Side chains at the interface of a minibinder and a ubiquitin-like protein

The starting design is a helical minibinder of 90 residues with no reliably predicted position on its target, a ubiquitin-like domain-containing protein from Rhizophagus. All structures and outcomes here are computed predictions, untested by experiment.

Target sequence: MDDNNITINCLIIPIGKLMNIPCIKVMQSITIGRSRGYSELKTAIQSRLGVPFNQIPLKICIIQVGSTIEREMDMHEDFIDIFDEEPKAEHFHFTVYPK

Starting binder sequence: QYSNVRAVERELFKIIFAEANTLKEHLDAYEYLKELIDKVIEKGRELKGEKGELTEEEKELKRLLIEDAFEIMLKSYRKKQAENGGEENQ

Predicted complex (target, then binder):
């Protein structure tokens, strides 16, 4: 059974309440089910950040392919809605801000 | 094929320096960003399974990112100085 996972690269923006995250945590590669979305991604990011940063409210933005333009991820979107094709490993796909 | 990475990182640099006001804050942010650039390159190598010394392409990317961060830092600081009439302290 193939879980139909994707691997996405998230860039955690170290400003405001996230200012003191260790630099090593700023880039997060997350492998997650293609049918998952906002809620699961937020939880995965919070888990990777760990205590004490894991309770900070987050805003997740999608980086448009081939662009630096971002849009806020809709909490009802899943990764199937976002990615027409397999995300490229050498790109960043999401930025994450403290809310 | 580093154009997306470089473009995203340049926007990140602008965001980080937007929070800086004083010269010290700009210099501290710059040192942080130099460390971040190393980690971005290291992570990219890990994802590709590369080992050993940096390739010439990777060295060039690192050089370009460091130059981008420095350029953006200077533009940010000069802009903040002009807005504050050249204030040297907080």
């Amino acid at each position: 059974m193939d879980d139909n996972n994707i691997t996405i690269n998230c860039l955690i923006i170290p400003i405001g309440k996230l200012m003191n995250i260790p630099c090593i945590k700023v880039m997060q590669s997350i492998t997650i089910g293609r049918s998952r979305g906002y809620s699961e991604l937020k939880t995965a990011i919070q888990s990777r950040l760990g205590v004490p940063f894991n309770q900070i409210p987050l805003k997740i933005c999608i980086i448009q392919v081939g662009s630096t333009i971002e849009r806020e991820m809709d909490m009802h979107e899943d990764f199937i809605d976002i990615f027409d094709e397999e995300p490229k490993a050498e790109h960043f796909h999401f930025t994450v801000y403290p809310k | 094929q580093y154009s997306n990475v470089r473009a995203v990182e340049r926007e990140l640099f602008k965001i980080i320096f937007a929070e800086a006001n004083t010269l010290k804050e700009h210099l501290d942010a710059y040192e942080y960003l130099k460390e971040l650039i190393d980690k971005v390159i290291e992570k990219g190598r890990e994802l590709k399974g590369e080992k050993g010394e940096l390739t010439e392409e990777e060295k060039e990317l690192k050089r370009l990112l460091i130059e981008d961060a420095f350029e953006i830092m200077l533009k940010s600081y000069r802009k903040k100085q002009a807005e504050n009439g050249g204030e040297e302290n907080q």

Each variant is built on the running best, initially the starting design, and compared with it. All mutations are in the binder.

The first variant, with arginine in place of Lys43 in helix 2, is predicted to bind worse and is dropped. Both side chains are long and positively charged, and since neither design settles on the target, no contacts explain the difference.

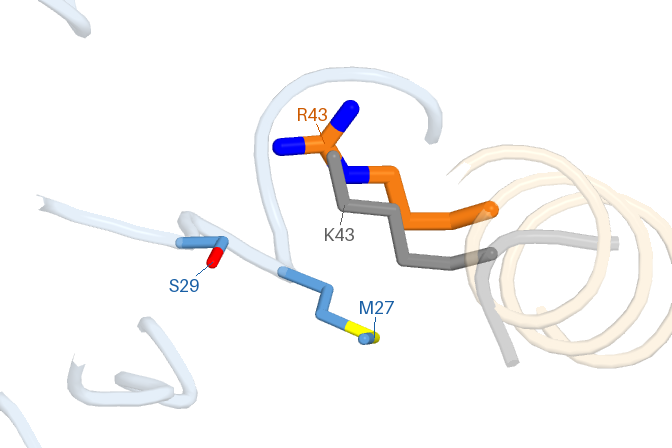
Arginine in place of Lys43, with the old side chain gray, the new one orange and target Met27 and Ser29 blue. In every panel, a dashed line is a polar contact in that particular model; only those that persist from model to model count as bonds in the text.

Introducing leucine in place of Ile15 in helix 1 is expected to leave binding about the same. The mutation merely moves a branch in a hydrophobic side chain, and the binder's placement remains uncertain. The starting design stays the running best.

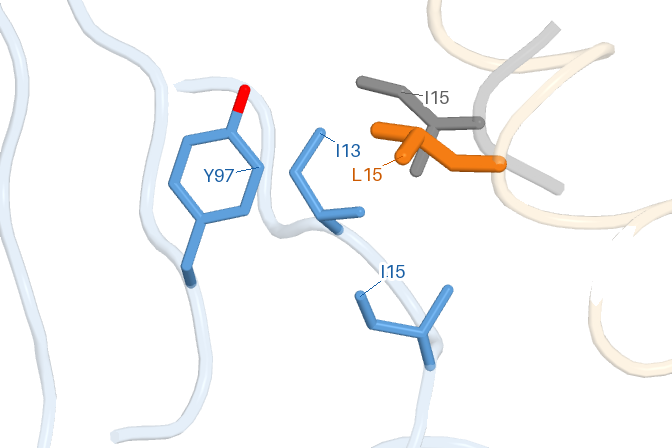
Leucine in place of Ile15, with target Ile13, Ile15 and Tyr97.

For leucine in place of Glu11, lysine in place of Ile15 and valine in place of Ile16, the result is greatly improved predicted binding. Helix 1 now has a definite seat: Leu11 lies against target Glu70, Lys15 against target Ile13 and Tyr97, and Val16 against target Pro14. Removing a negative charge near Glu70 may relieve repulsion, and lysine can lay its hydrocarbon stem along nonpolar neighbors while keeping its charge in water. No one mutation can take the credit, and all three enter the running best.

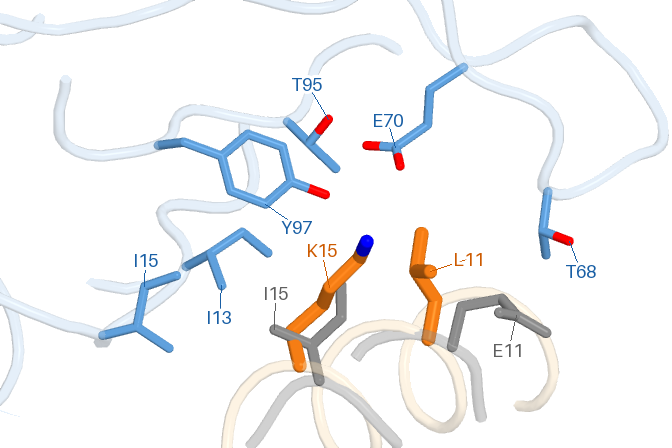
Lysine in place of Ile15 and leucine in place of Glu11, with target Ile13, Glu70 and Tyr97.

With valine in place of Tyr32 in helix 2, predicted engagement with the target fades sharply. The tyrosine rests against target Pro14 and Cys23 and hydrogen bonds to the backbone of target Ile21. Valine lacks both its reach and its hydroxyl, which probably explains why the complex becomes uncertain.

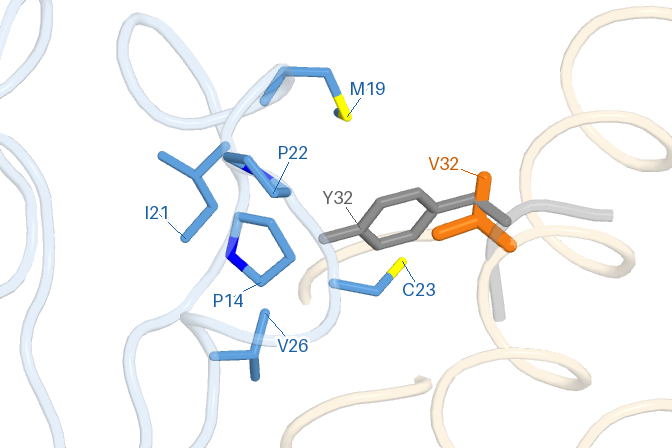
Valine in place of Tyr32, with target Pro14, Ile21 and Cys23.

As a result of lysine in place of Val5 in helix 1, predicted affinity decreases. Valine only grazes target Glu90, whereas lysine lies against target Phe92. A salt bridge to the glutamate might seem likely, but none appears, and holding a charge beside a hydrophobic patch may carry a cost. Val5 stays.

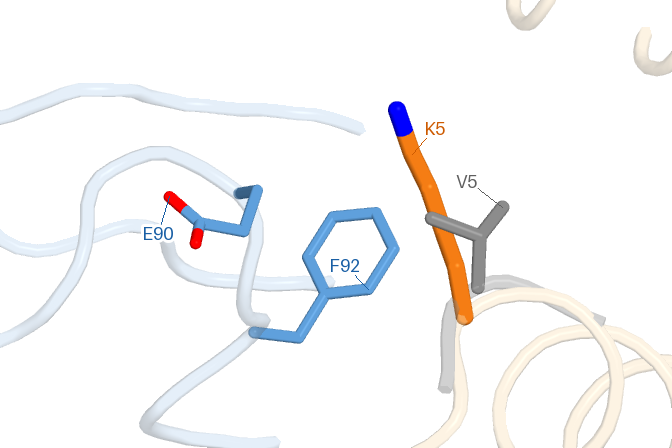
Lysine in place of Val5, with target Glu90 and Phe92.

The variant with threonine in place of Lys15, isoleucine in place of Val16 and lysine in place of Glu19 is predicted to bind far worse and is discarded. The original helix 1 residues cover target Ile13, Pro14, Ile15 and Tyr97, while the variant has no dependable placement. Shortening at 15, added bulk at 16 and charge reversal at 19 could each contribute.

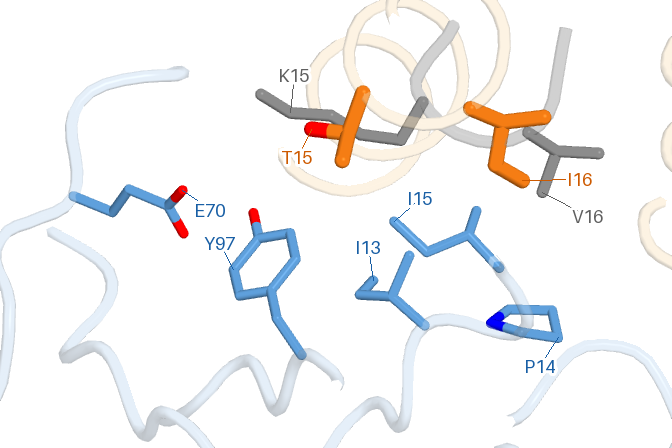
Threonine in place of Lys15 and isoleucine in place of Val16, with target Ile13, Pro14 and Tyr97.

Introducing serine in place of Leu36 in helix 2 is expected to lower binding. Leucine meets target Cys23 and Val26, but the small, polar serine only brushes Cys23. Binder Tyr32 gains contact with target Val26, and binder Leu47 with target Ser29, apparently without making up for the lost hydrophobic cover.

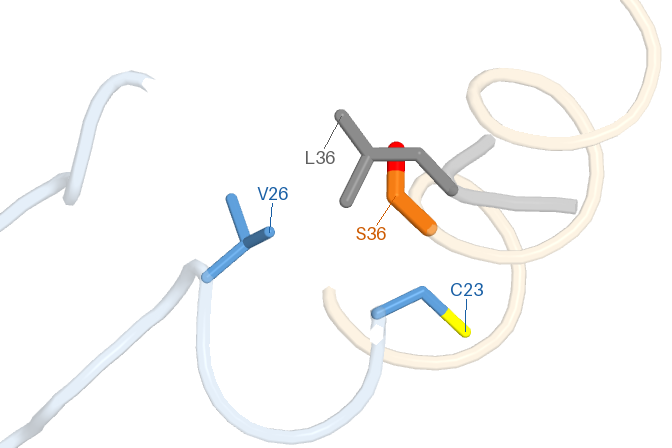
Serine in place of Leu36, with target Cys23 and Val26.

For valine in place of Tyr32, histidine in place of Glu35 and arginine in place of Lys43, the verdict is much poorer predicted binding. In the running best, Glu35 touches target Cys23 and Lys43 touches target Met27; the variant finds no clear position. Valine at 32 is damaging enough alone to account for this, so little can be learned about the histidine.

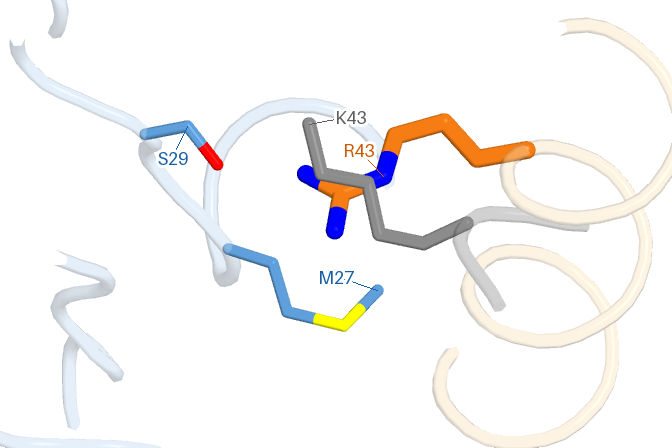
Arginine in place of Lys43, with the variant laid onto the earlier design's pose beside target Met27 and Ser29.

With lysine in place of Gln1, proline in place of Glu19 and alanine in place of Lys39, modelled engagement falls steeply. Beforehand, Gln1 skims target Glu90, Glu19 meets target Ile15 and Lys39 meets target Cys23; afterward, the arrangement is unresolved. Proline may disturb helix 1 and alanine shortens a contacting side chain in helix 2, but their effects cannot be separated.

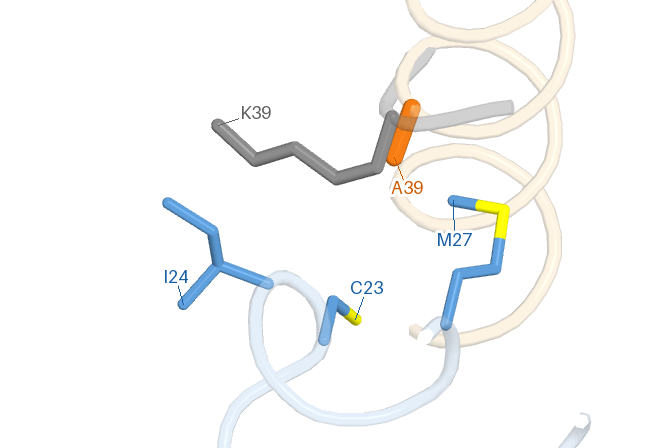
Alanine in place of Lys39, with target Cys23, Ile24 and Met27.

As a result of leucine in place of Val8, proline in place of Leu11 and leucine in place of Lys39, computed affinity decreases greatly. The contacts of Val8 with target Ile63 and Phe92, Leu11 with target Glu70 and Lys39 with target Cys23 give way to an ill-defined complex. Proline is a plausible cause, since it lacks the amide hydrogen that a helix needs, though it is not tested alone.

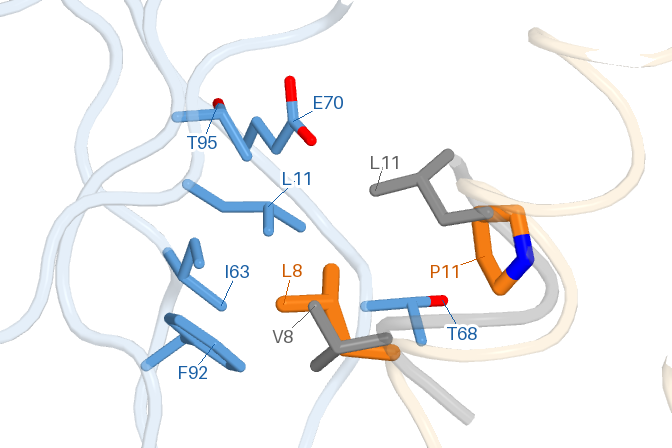
Leucine in place of Val8 and proline in place of Leu11, with target Ile63, Glu70 and Phe92.

The variant with tyrosine in place of Leu11 is predicted to bind far worse and is set aside. Tyrosine still lies against target Glu70, but binder Val8, one helical turn away, loses target Phe92. The larger ring may shift the helix, preserving its own contact at a neighbor's expense.

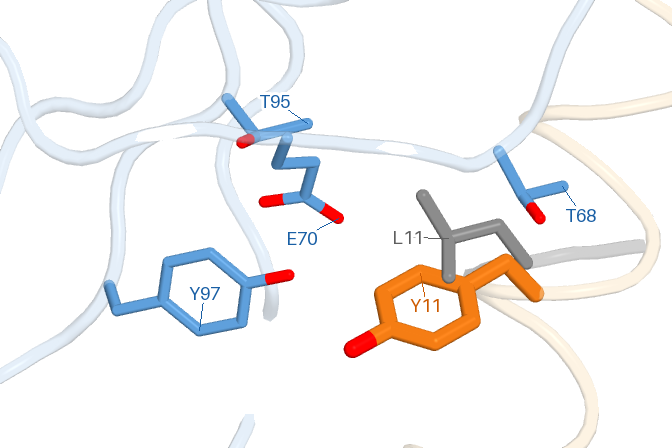
Tyrosine in place of binder Leu11, with target Thr68, Glu70, Thr95 and Tyr97.

Introducing phenylalanine in place of Leu12 in helix 1 is expected to lower binding severely. Leucine nestles against target Leu11, Ile13 and Pro14, whereas the phenylalanine variant cannot be placed with confidence. Both side chains are hydrophobic, so the likely problem is the size and rigidity of the ring.

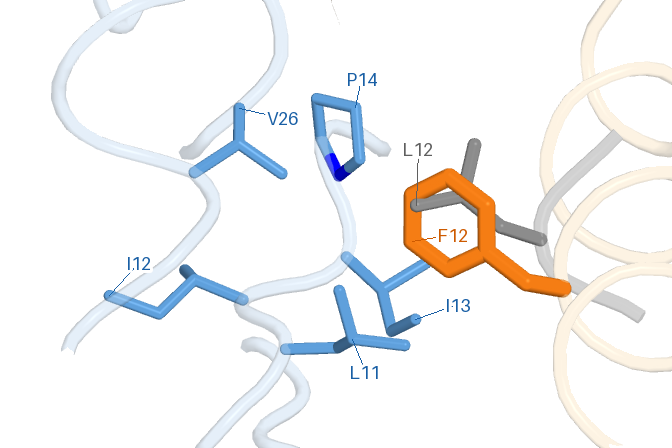
Phenylalanine in place of Leu12, with target Leu11, Ile13 and Pro14.

For glutamine in place of Tyr32, the outcome is much poorer predicted binding. The binder loses its defined seat, including the contacts with target Pro14, Ile21 and Cys23. Glutamine offers hydrogen bonding and valine offers hydrophobic surface, yet neither suffices, suggesting that this site favors tyrosine's combination of ring, reach and hydroxyl.

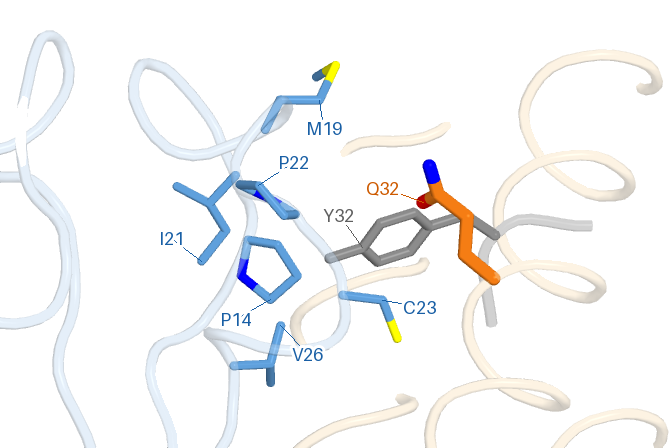
Glutamine in place of Tyr32, with target Pro14, Ile21 and Cys23.

With serine in place of Gln1, in the loop at the binder's amino terminus, predicted engagement intensifies greatly. Glutamine grazes target Glu90, and serine only lightly meets target Glu90 and His91. Elsewhere, however, binder Val5 gains target Phe92 and binder Leu47 gains target Ser29. A smaller residue may let the binder settle better, though its own contacts hardly explain so large an effect. Ser1 joins the running best.

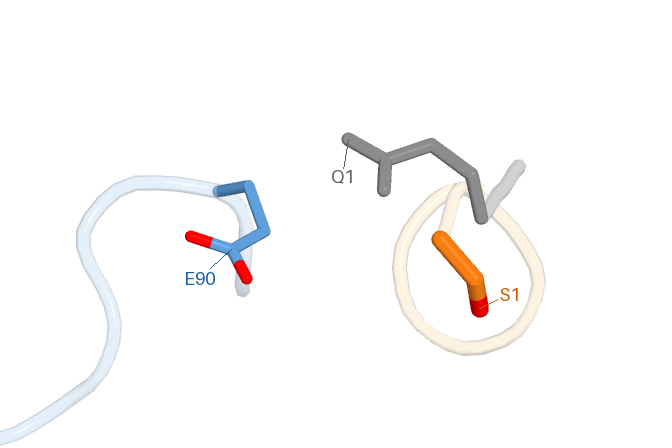
Serine in place of Gln1, with target Glu90.

As a result of tyrosine in place of Leu12, predicted affinity drops sharply. Leucine's fit against target Leu11, Ile13 and Pro14 again gives way to an uncertain complex. Two aromatic replacements with the same outcome strengthen the inference that space here is limited.

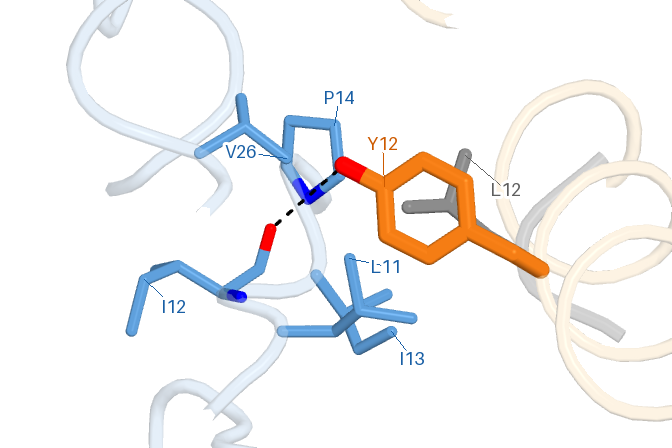
Tyrosine in place of Leu12, with target Leu11, Ile13 and Pro14.

The variant with threonine in place of Asn4, valine in place of Lys43 and methionine in place of Leu47 is predicted to bind far worse and is dropped. Threonine keeps contact with target His91 but loses asparagine's hydrogen bond to the backbone of target Phe92. Valine retains target Met27, while methionine trades target Ser29 for glancing contacts with target Asn9 and Ala89. Binder Leu11 gains target Thr68, but Val5 and Val8 part from target Phe92 and Ile63, respectively. This variant alone cannot apportion the blame.

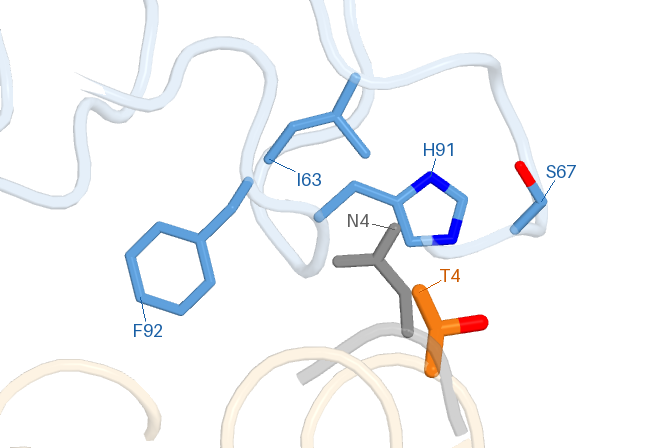
Threonine in place of Asn4, with target Ile63, His91 and Phe92.

Introducing isoleucine in place of Gly44 in helix 2 is expected to raise binding. Glycine makes no lasting contact, whereas isoleucine reaches target Met27, and binder Tyr2 now rests on target Glu90. The new side chain probably buries more of the methionine, and replacing a flexible glycine may also steady the helix. Ile44 is carried forward.

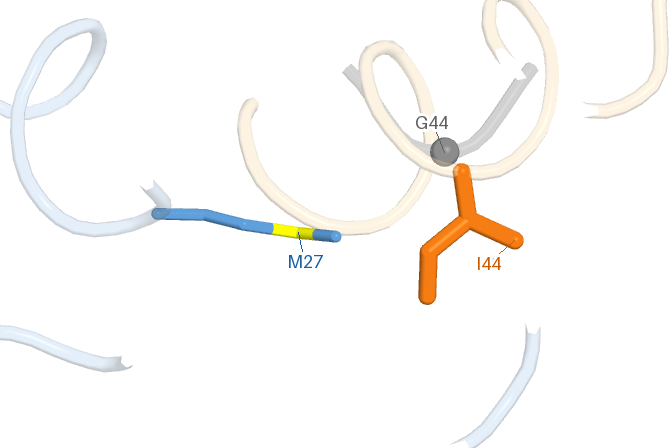
Isoleucine in place of Gly44, with target Met27.

For proline in place of Val5, lysine in place of Leu11 and lysine in place of Ala82, the result is much poorer predicted binding. Val5 and Leu11 lie against target Phe92 and Glu70 in the running best, while Ala82 in helix 3 has no persistent target partner. The variant lacks a reliable placement. Any attraction between lysine and Glu70 appears insufficient, perhaps because proline distorts helix 1, but the causes remain entangled.

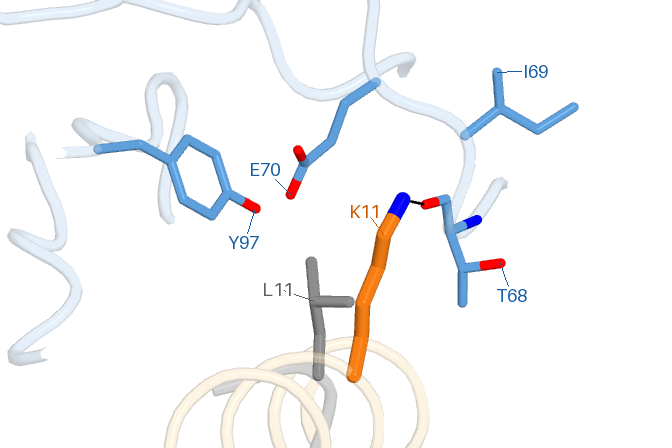
Lysine in place of binder Leu11, with target Thr68, Glu70 and Tyr97.

With threonine in place of Asn4 as the only mutation, predicted engagement fades greatly. Asparagine, early in helix 1, rests against target His91 and hydrogen bonds to the backbone of target Phe92; threonine merely brushes target Gly66 and His91. Binder Tyr2 loses target Glu90 and binder Val8 loses target Ile63, although Leu36 picks up target Cys23. Both threonine variants lack the hydrogen bond, suggesting that asparagine's longer amide side chain holds this end of the helix in position.

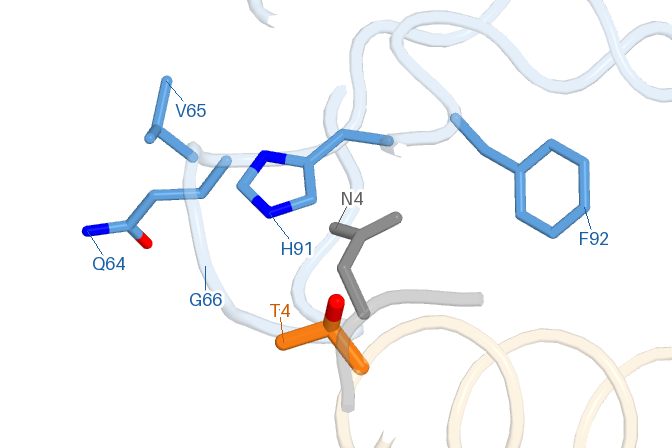
Threonine in place of Asn4, with target Gly66, His91 and Phe92.

The best design overall carries Ser1, Leu11, Lys15, Val16 and Ile44. It has a confidently modelled interface and is predicted to bind far better than the starting design.

Final binder sequence: SYSNVRAVERLLFKKVFAEANTLKEHLDAYEYLKELIDKVIEKIRELKGEKGELTEEEKELKRLLIEDAFEIMLKSYRKKQAENGGEENQ

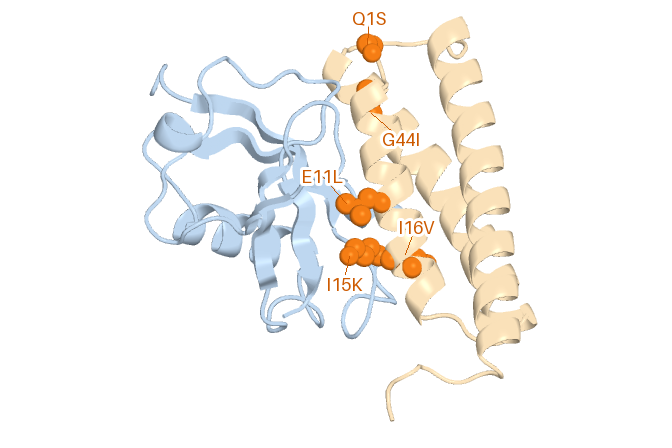
The whole final complex, with the target pale blue, the binder pale orange and side chains that differ from the start as orange spheres.

The predictions favor a binder that lays two helices across a largely hydrophobic surface and hydrogen bonds to the target's backbone. Asn4 bonds to target Phe92, Tyr32 to target Ile21 and Glu19 to target Gly16, with single mutations supporting the importance of the first two. Aliphatic side chains of modest size supply much of the rest: valines at 5 and 8 by target Phe92, leucine at 11 by target Glu70, leucine at 12 and valine at 16 by target Pro14, leucine at 36 by target Val26, and isoleucine at 44 by target Met27. A small serine is favored at position 1. Lysine at 15 appears to suit target Ile13 and Tyr97, although it, Val8 and Val16 are judged only in combinations.

The same predictions argue against aromatic rings at 11 and 12, valine or glutamine at 32, threonine at 4, lysine at 5 and serine at 36. Arginine at 43 and prolines in helix 1 are also disfavored, on less direct evidence.